# Shaping a minibinder against a PA14 domain-containing protein

The starting design is a helical minibinder of 90 residues that rests its third, fourth and fifth helices against loops and strands of its target, a PA14 domain-containing protein. Every structure and binding effect described here is predicted by computation rather than measured.

Target sequence: MTTYQQNYDETYPFSNQTMNTTLAASTAISWTVPGDSKITYRAKFSVSSGADVWVRLNDIAVVPVSNTVTETSNQERIDVWFQRYVRGGDTLSFISTGTPQVGVSLLQLPIAN

Starting binder sequence: SRHEMRRLIERMAAVVEQVPDEELAAVDPDDEESFHRMQVVLQQRYPEMARIVEEMKQFSEEENLELTEGLREVIREEQERQREERRRNQ

Helix 3 supplies much of the interface. Its His36 and Val40 cover a nonpolar patch formed by target Ala28, Ile29, Ile60, Val62 and Ile95, while its Glu33 and Arg37 pair with target Arg56 and Asp59. Helices 4 and 5 meet the target between Thr21 and Thr27, and helix 5 also reaches target Gly98.

## Round 1: p.His36Leu

Problem: Does p.His36Leu cost anything in predicted binding?

Solution: No, it gains, and the mutation is kept. Both side chains sit against target Ala28, Val62 and Ile95. With the partners unchanged, the likely explanation is that leucine suits this nonpolar patch better than polar histidine does.

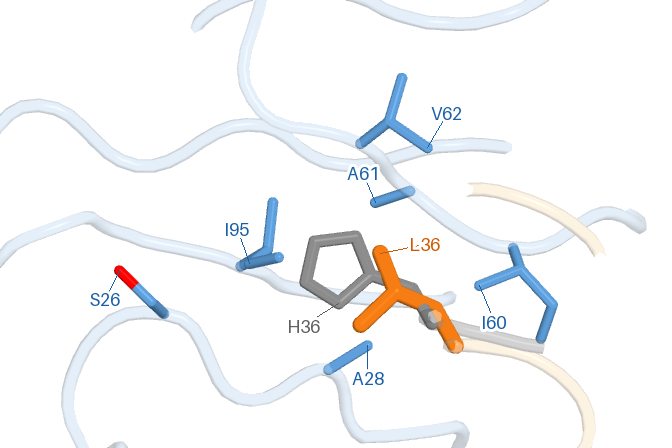
Binder p.His36Leu near target Ala28, Val62 and Ile95, with the old side chain gray, the new one orange and target residues blue. Here and below, any dashes link polar atoms that lie close in one sampled model; the text goes by what most predictions agree on, which may be fewer bonds.

## Round 2: p.Glu33Lys and p.Lys57Glu

Problem: Is the variant with p.Glu33Lys and p.Lys57Glu expected to bind worse than the best design so far?

Solution: Yes, far worse, and it is dropped. Binder Glu33 ordinarily forms a salt bridge with target Arg56, and binder Lys57 hydrogen-bonds to the backbone of target Thr22. The variant cannot be placed reliably on the target. Repulsion from target Arg56 or loss of a hydrogen-bond donor could contribute, but neither charge reversal is tested alone.

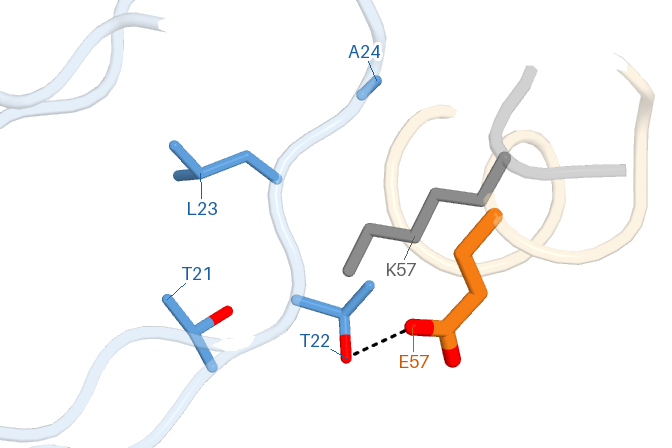
Binder p.Lys57Glu beside target Thr21 through Ala24.

## Round 3: p.Arg37Phe

Problem: Where does the prediction put p.Arg37Phe: stronger binder, weaker binder or no change?

Solution: Much weaker, so arginine stays. It forms a salt bridge with target Asp59 and lies against target Ile60, whereas the variant has no dependable bound arrangement. A rigid, uncharged ring may be a poor substitute for a flexible, positive side chain here.

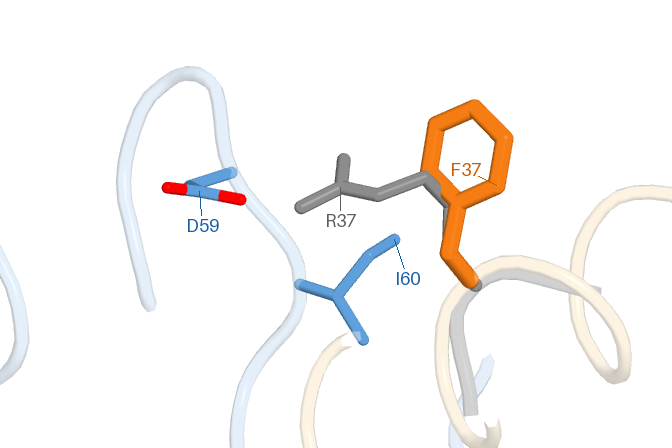
Binder p.Arg37Phe, overlaid on the earlier design's pose, near target Asp59 and Ile60.

## Round 4: p.Gln82Arg

Problem: Is complex formation predicted to be favoured or disfavoured by p.Gln82Arg?

Solution: Neither; it is about the same, and the mutation is not kept. Neither side chain makes lasting contact with the target from this part of helix 5, which probably explains the indifference.

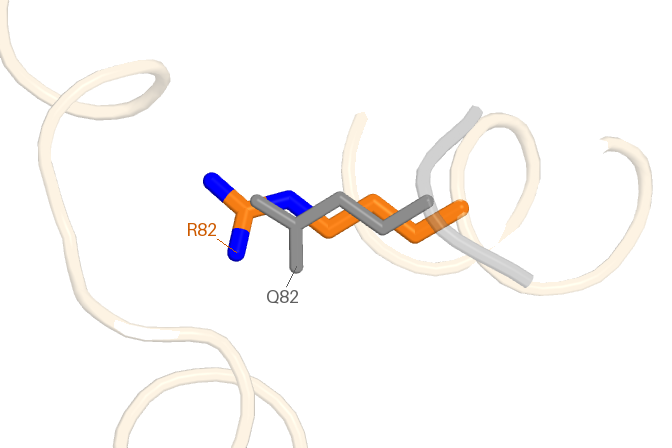
Binder p.Gln82Arg, with no target residue close enough to draw.

## Round 5: p.Leu36Phe

Problem: Which way does the computed affinity move with p.Leu36Phe?

Solution: Downward, so leucine remains. Phenylalanine still meets target Ala28 and Ile95 but loses target Val62. Nonpolar character alone seems insufficient: the larger, flat ring probably fits the patch less well.

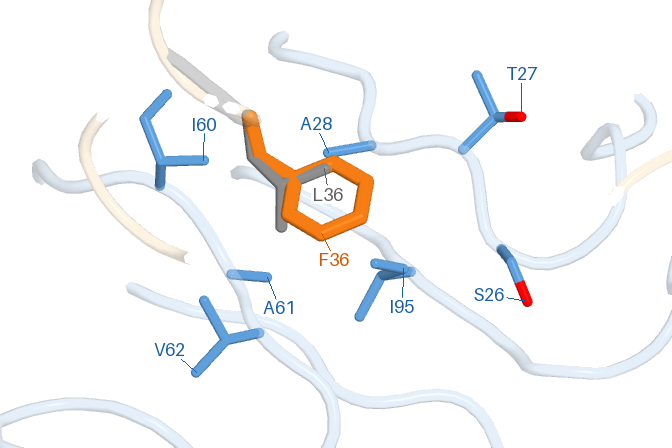
Binder p.Leu36Phe among target Ala28, Val62 and Ile95.

## Round 6: p.Glu61Gly and p.Leu65Phe

Problem: Do p.Glu61Gly and p.Leu65Phe disrupt the modelled association with the target?

Solution: Yes, severely, and both are discarded. Binder Glu61 rests on target Ala25 and Gly98, while glycine only grazes the former. At binder position 65, leucine's faint touch on target Ser26 gives way to no lasting contact. Lost packing, or glycine loosening helix 5, may be responsible, though the two mutations cannot be separated.

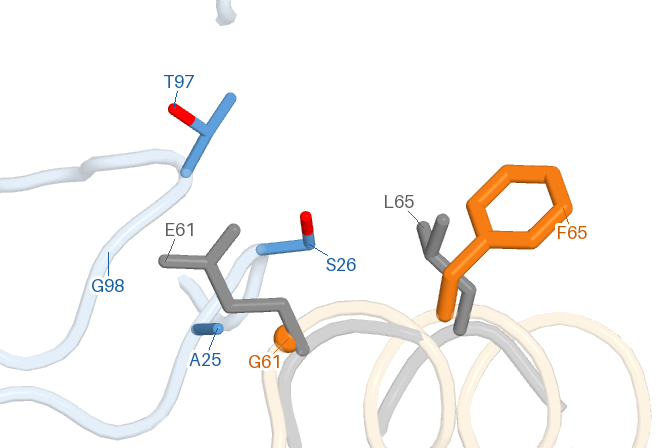
Binder p.Glu61Gly and p.Leu65Phe near target Ala25, Ser26 and Gly98.

## Round 7: p.Asn64Gln and p.Leu65Val

Problem: Do p.Asn64Gln and p.Leu65Val carry a cost in predicted binding?

Solution: No, they bring a gain, and both go forward. Binder Asn64 only leans on target Ala25 at this stage, whereas the longer glutamine hydrogen-bonds to its backbone. Binder Val65 brushes target Ser26, as leucine does, and also target Ala25. Elsewhere, binder Val53, Lys57 and Glu61 lose packing against target Thr27, Thr22 and Ala25, respectively. The new bond may outweigh these losses, but the credit belongs to the pair.

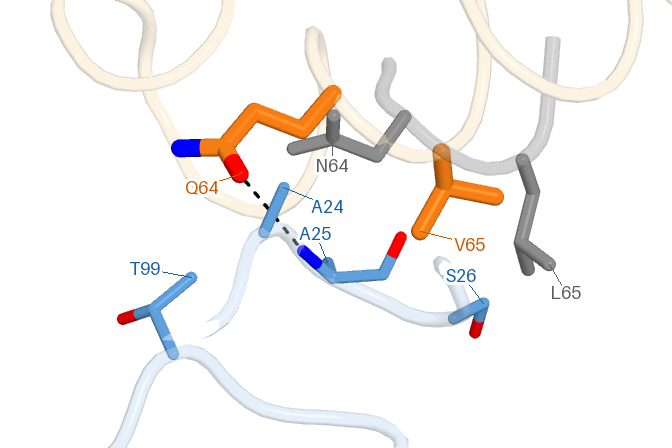
Binder p.Asn64Gln and p.Leu65Val beside target Ala25 and Ser26.

## Round 8: p.Glu33Trp

Problem: Is the p.Glu33Trp variant a worse predicted binder than the best design so far?

Solution: No, they are comparable, and it is not adopted. Glutamate pairs with target Arg56 but sits near the like charge of target Asp59. Tryptophan instead hydrogen-bonds to and lies against that aspartate, keeping contact with target Val62. The salt bridges from binder positions 33 and 37 both disappear, so gains and losses may cancel.

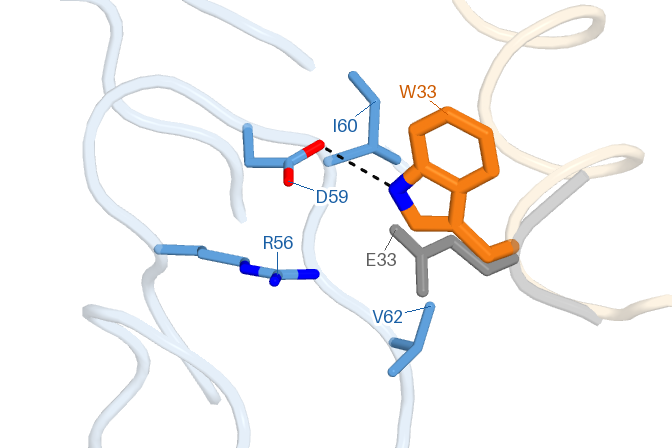
Binder p.Glu33Trp near target Arg56, Asp59 and Val62.

## Round 9: p.Gln43Asn

Problem: Does p.Gln43Asn make the predicted binding stronger, weaker or no different?

Solution: Weaker, so glutamine stays. Its hydrogen bond to the backbone of target Ala28 is lost, presumably because asparagine, one carbon shorter, cannot reach. A new bond from binder Gln44 to the backbone of target Ser30 apparently fails to compensate.

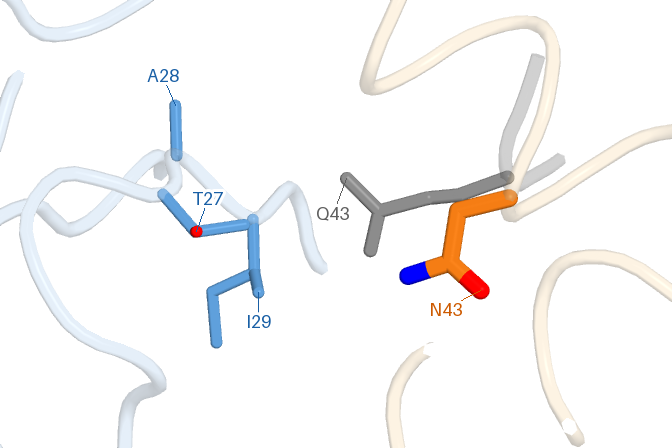
Binder p.Gln43Asn beside target Thr27, Ala28 and Ile29.

## Round 10: p.Leu36Ile and p.Glu61Asp

Problem: Do p.Leu36Ile and p.Glu61Asp favour or disfavour the modelled complex?

Solution: They strongly disfavour it, and neither is kept. Binder position 36 trades target Ala28 for Ile60. Binder position 61 exchanges packing against target Gly98 and Thr99 for a hydrogen bond to the latter. Binder Val40 also loses target Ile29, while binder Val53 regains target Thr27. Both mutations preserve chemical character, so shape and reach probably matter, though each one's share is unknown.

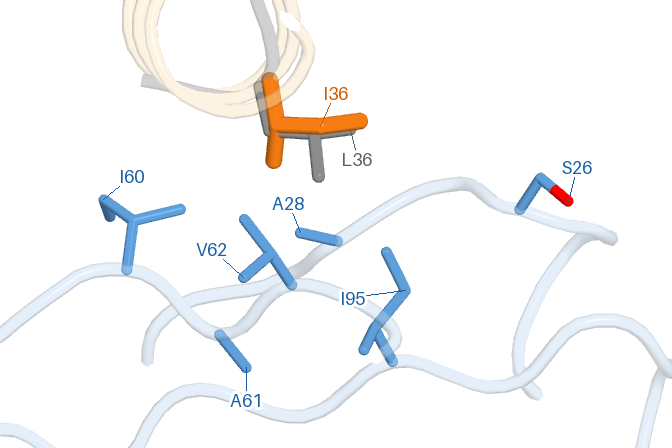
Binder p.Leu36Ile among target Ala28, Ile60, Val62 and Ile95.

## Round 11: p.Leu36Gly and p.Gln39Ala

Problem: In which direction do p.Leu36Gly and p.Gln39Ala move the expected affinity?

Solution: Downward, and both are set aside. Glycine gives up leucine's hold on the nonpolar patch, merely skimming target Ala28 and Ile60. Alanine loses glutamine's contact with target Thr27 and its bond to the backbone of target Ala28. New contacts, from binder Val40 to target Ser30 and binder Thr68 to the backbone of target Ala25, may cushion the combined loss.

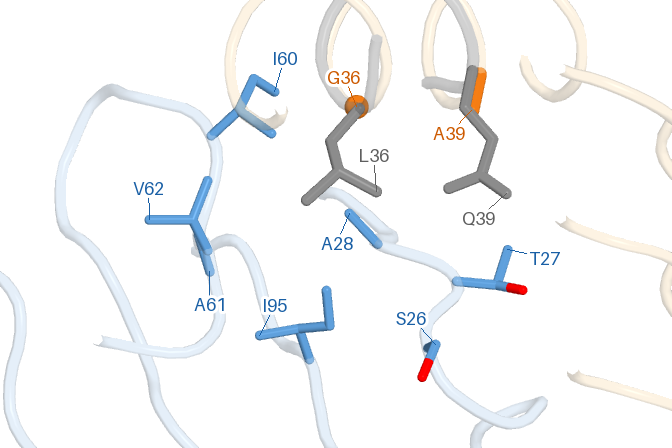
Binder p.Leu36Gly and p.Gln39Ala near target Thr27, Ala28 and Ile60.

## Round 12: p.Lys57Ile and p.Glu61Met

Problem: Are p.Lys57Ile and p.Glu61Met predicted to disrupt association?

Solution: Yes, greatly, so neither goes forward. Binder Lys57 bonds to the backbone of target Thr22 and touches target Ala24, while binder Glu61 lies against target Gly98 and Thr99. These sites may prefer polar partners, but the variant has no trustworthy placement to show why it fares poorly.

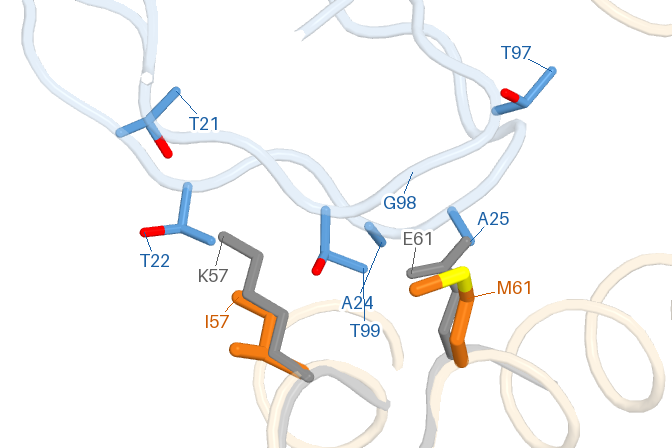
Binder p.Lys57Ile and p.Glu61Met, overlaid on the earlier design's pose, near target Thr22, Ala24, Gly98 and Thr99.

## Round 13: p.Glu33His

Problem: Is any computed binding lost with p.Glu33His?

Solution: No, it improves, and histidine is kept. It gives up the salt bridge to target Arg56, but replaces the like-charge encounter with target Asp59 with a hydrogen bond and still touches target Val62. Binder Gln44 also gains a bond to the backbone of target Ser30. Tryptophan bonds to the same aspartate without a net gain, so histidine's smaller size may help.

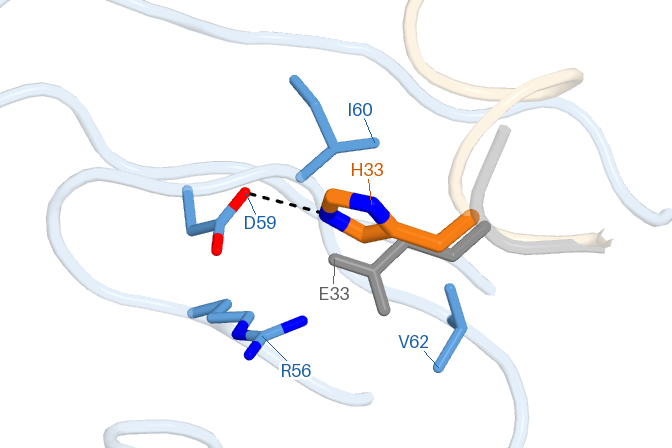
Binder p.Glu33His near target Arg56, Asp59 and Val62.

## Round 14: p.His33Met

Problem: Is the p.His33Met variant modelled to bind worse than the best design so far?

Solution: Yes, so histidine remains. Methionine preserves contact with target Val62 but loses the hydrogen bond to target Asp59, suggesting that this polar link is useful.

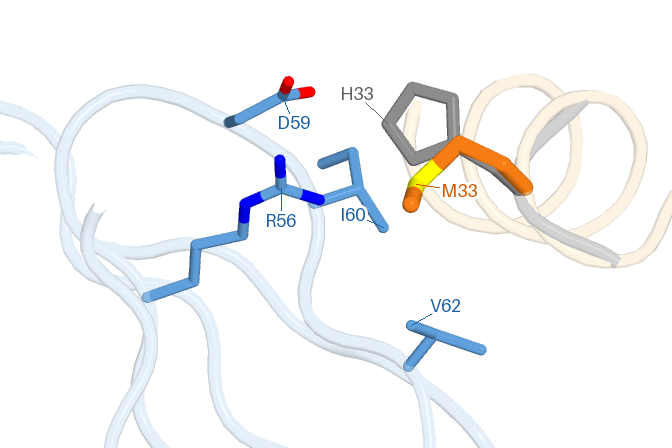
Binder p.His33Met beside target Arg56, Asp59 and Val62.

## Round 15: p.Thr68Tyr

Problem: Which prediction fits p.Thr68Tyr: stronger binder, weaker binder or no change?

Solution: Weaker binder, and threonine is retained. In the best design so far, this helix 5 residue hydrogen-bonds to target Thr27. Tyrosine rests on target Ser26 instead, its long ring probably carrying the hydroxyl out of bonding position.

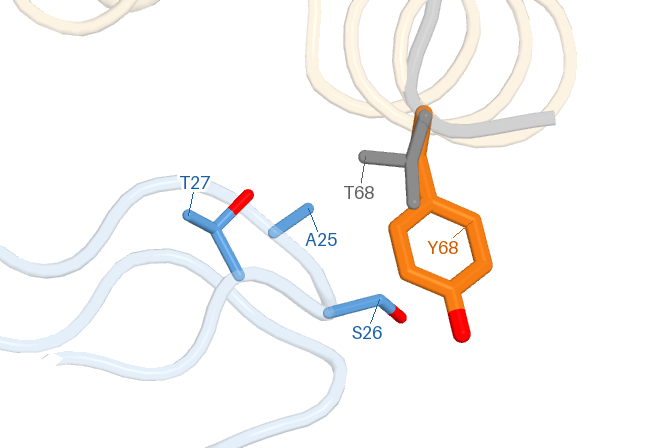
Binder p.Thr68Tyr near target Ala25, Ser26 and Thr27.

## Round 16: p.Val40Ser

Problem: Is complex formation expected to be favoured or disfavoured by p.Val40Ser?

Solution: Strongly disfavoured, so valine stays. It nestles against target Ala28, Ile29 and Ile60, whereas small, polar serine scarcely reaches target Ser30 and Ile60. Binder Gln39, Gln44 and Thr68 also lose their hydrogen bonds to the target, suggesting that valine steadies the wider interface.

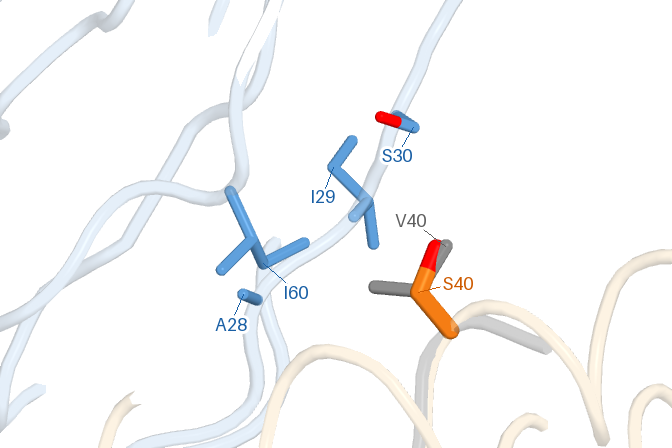
Binder p.Val40Ser among target Ala28, Ile29, Ser30 and Ile60.

## What this target wants from a binder

The best design overall carries p.Glu33His, p.His36Leu, p.Asn64Gln and p.Leu65Val. It is predicted to bind far better than the starting design, with a confidently modelled interface.

Final binder sequence: SRHEMRRLIERMAAVVEQVPDEELAAVDPDDEHSFLRMQVVLQQRYPEMARIVEEMKQFSEEEQVELTEGLREVIREEQERQREERRRNQ

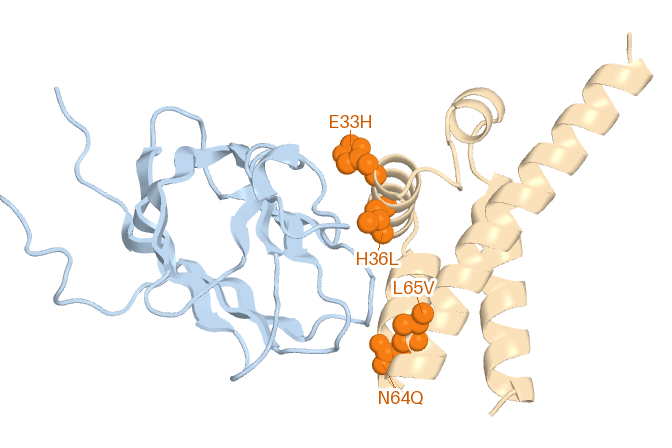
The whole final complex, with the target pale blue, the binder pale orange and side chains that differ from the start as orange spheres.

The predictions favour a nonpolar centre on helix 3, with binder Leu36 and Val40 covering target Ala28, Ile29, Ile60, Val62 and Ile95. Beside it, they favour a compact hydrogen-bonding partner for target Asp59, supplied by binder His33. Binder Arg37 is preferred to phenylalanine, although in the final complex it rests on target Ile60 without its salt bridge.

Around this centre, the favoured side chains are polar and of suitable reach. Binder Gln39, Gln43, Gln44, Lys57 and Gln64 bond to the target's backbone, binder Thr68 bonds to target Thr27, and binder Glu61 covers target Gly98 and Thr99.

On the binder, the predictions argue against phenylalanine at 36 or 37, a small polar residue at 40, a shorter side chain at 43, methionine at 33 and tyrosine at 68. They also suggest preserving Lys57 and Glu61: every variant altering either fares far worse, although neither is ever mutated alone.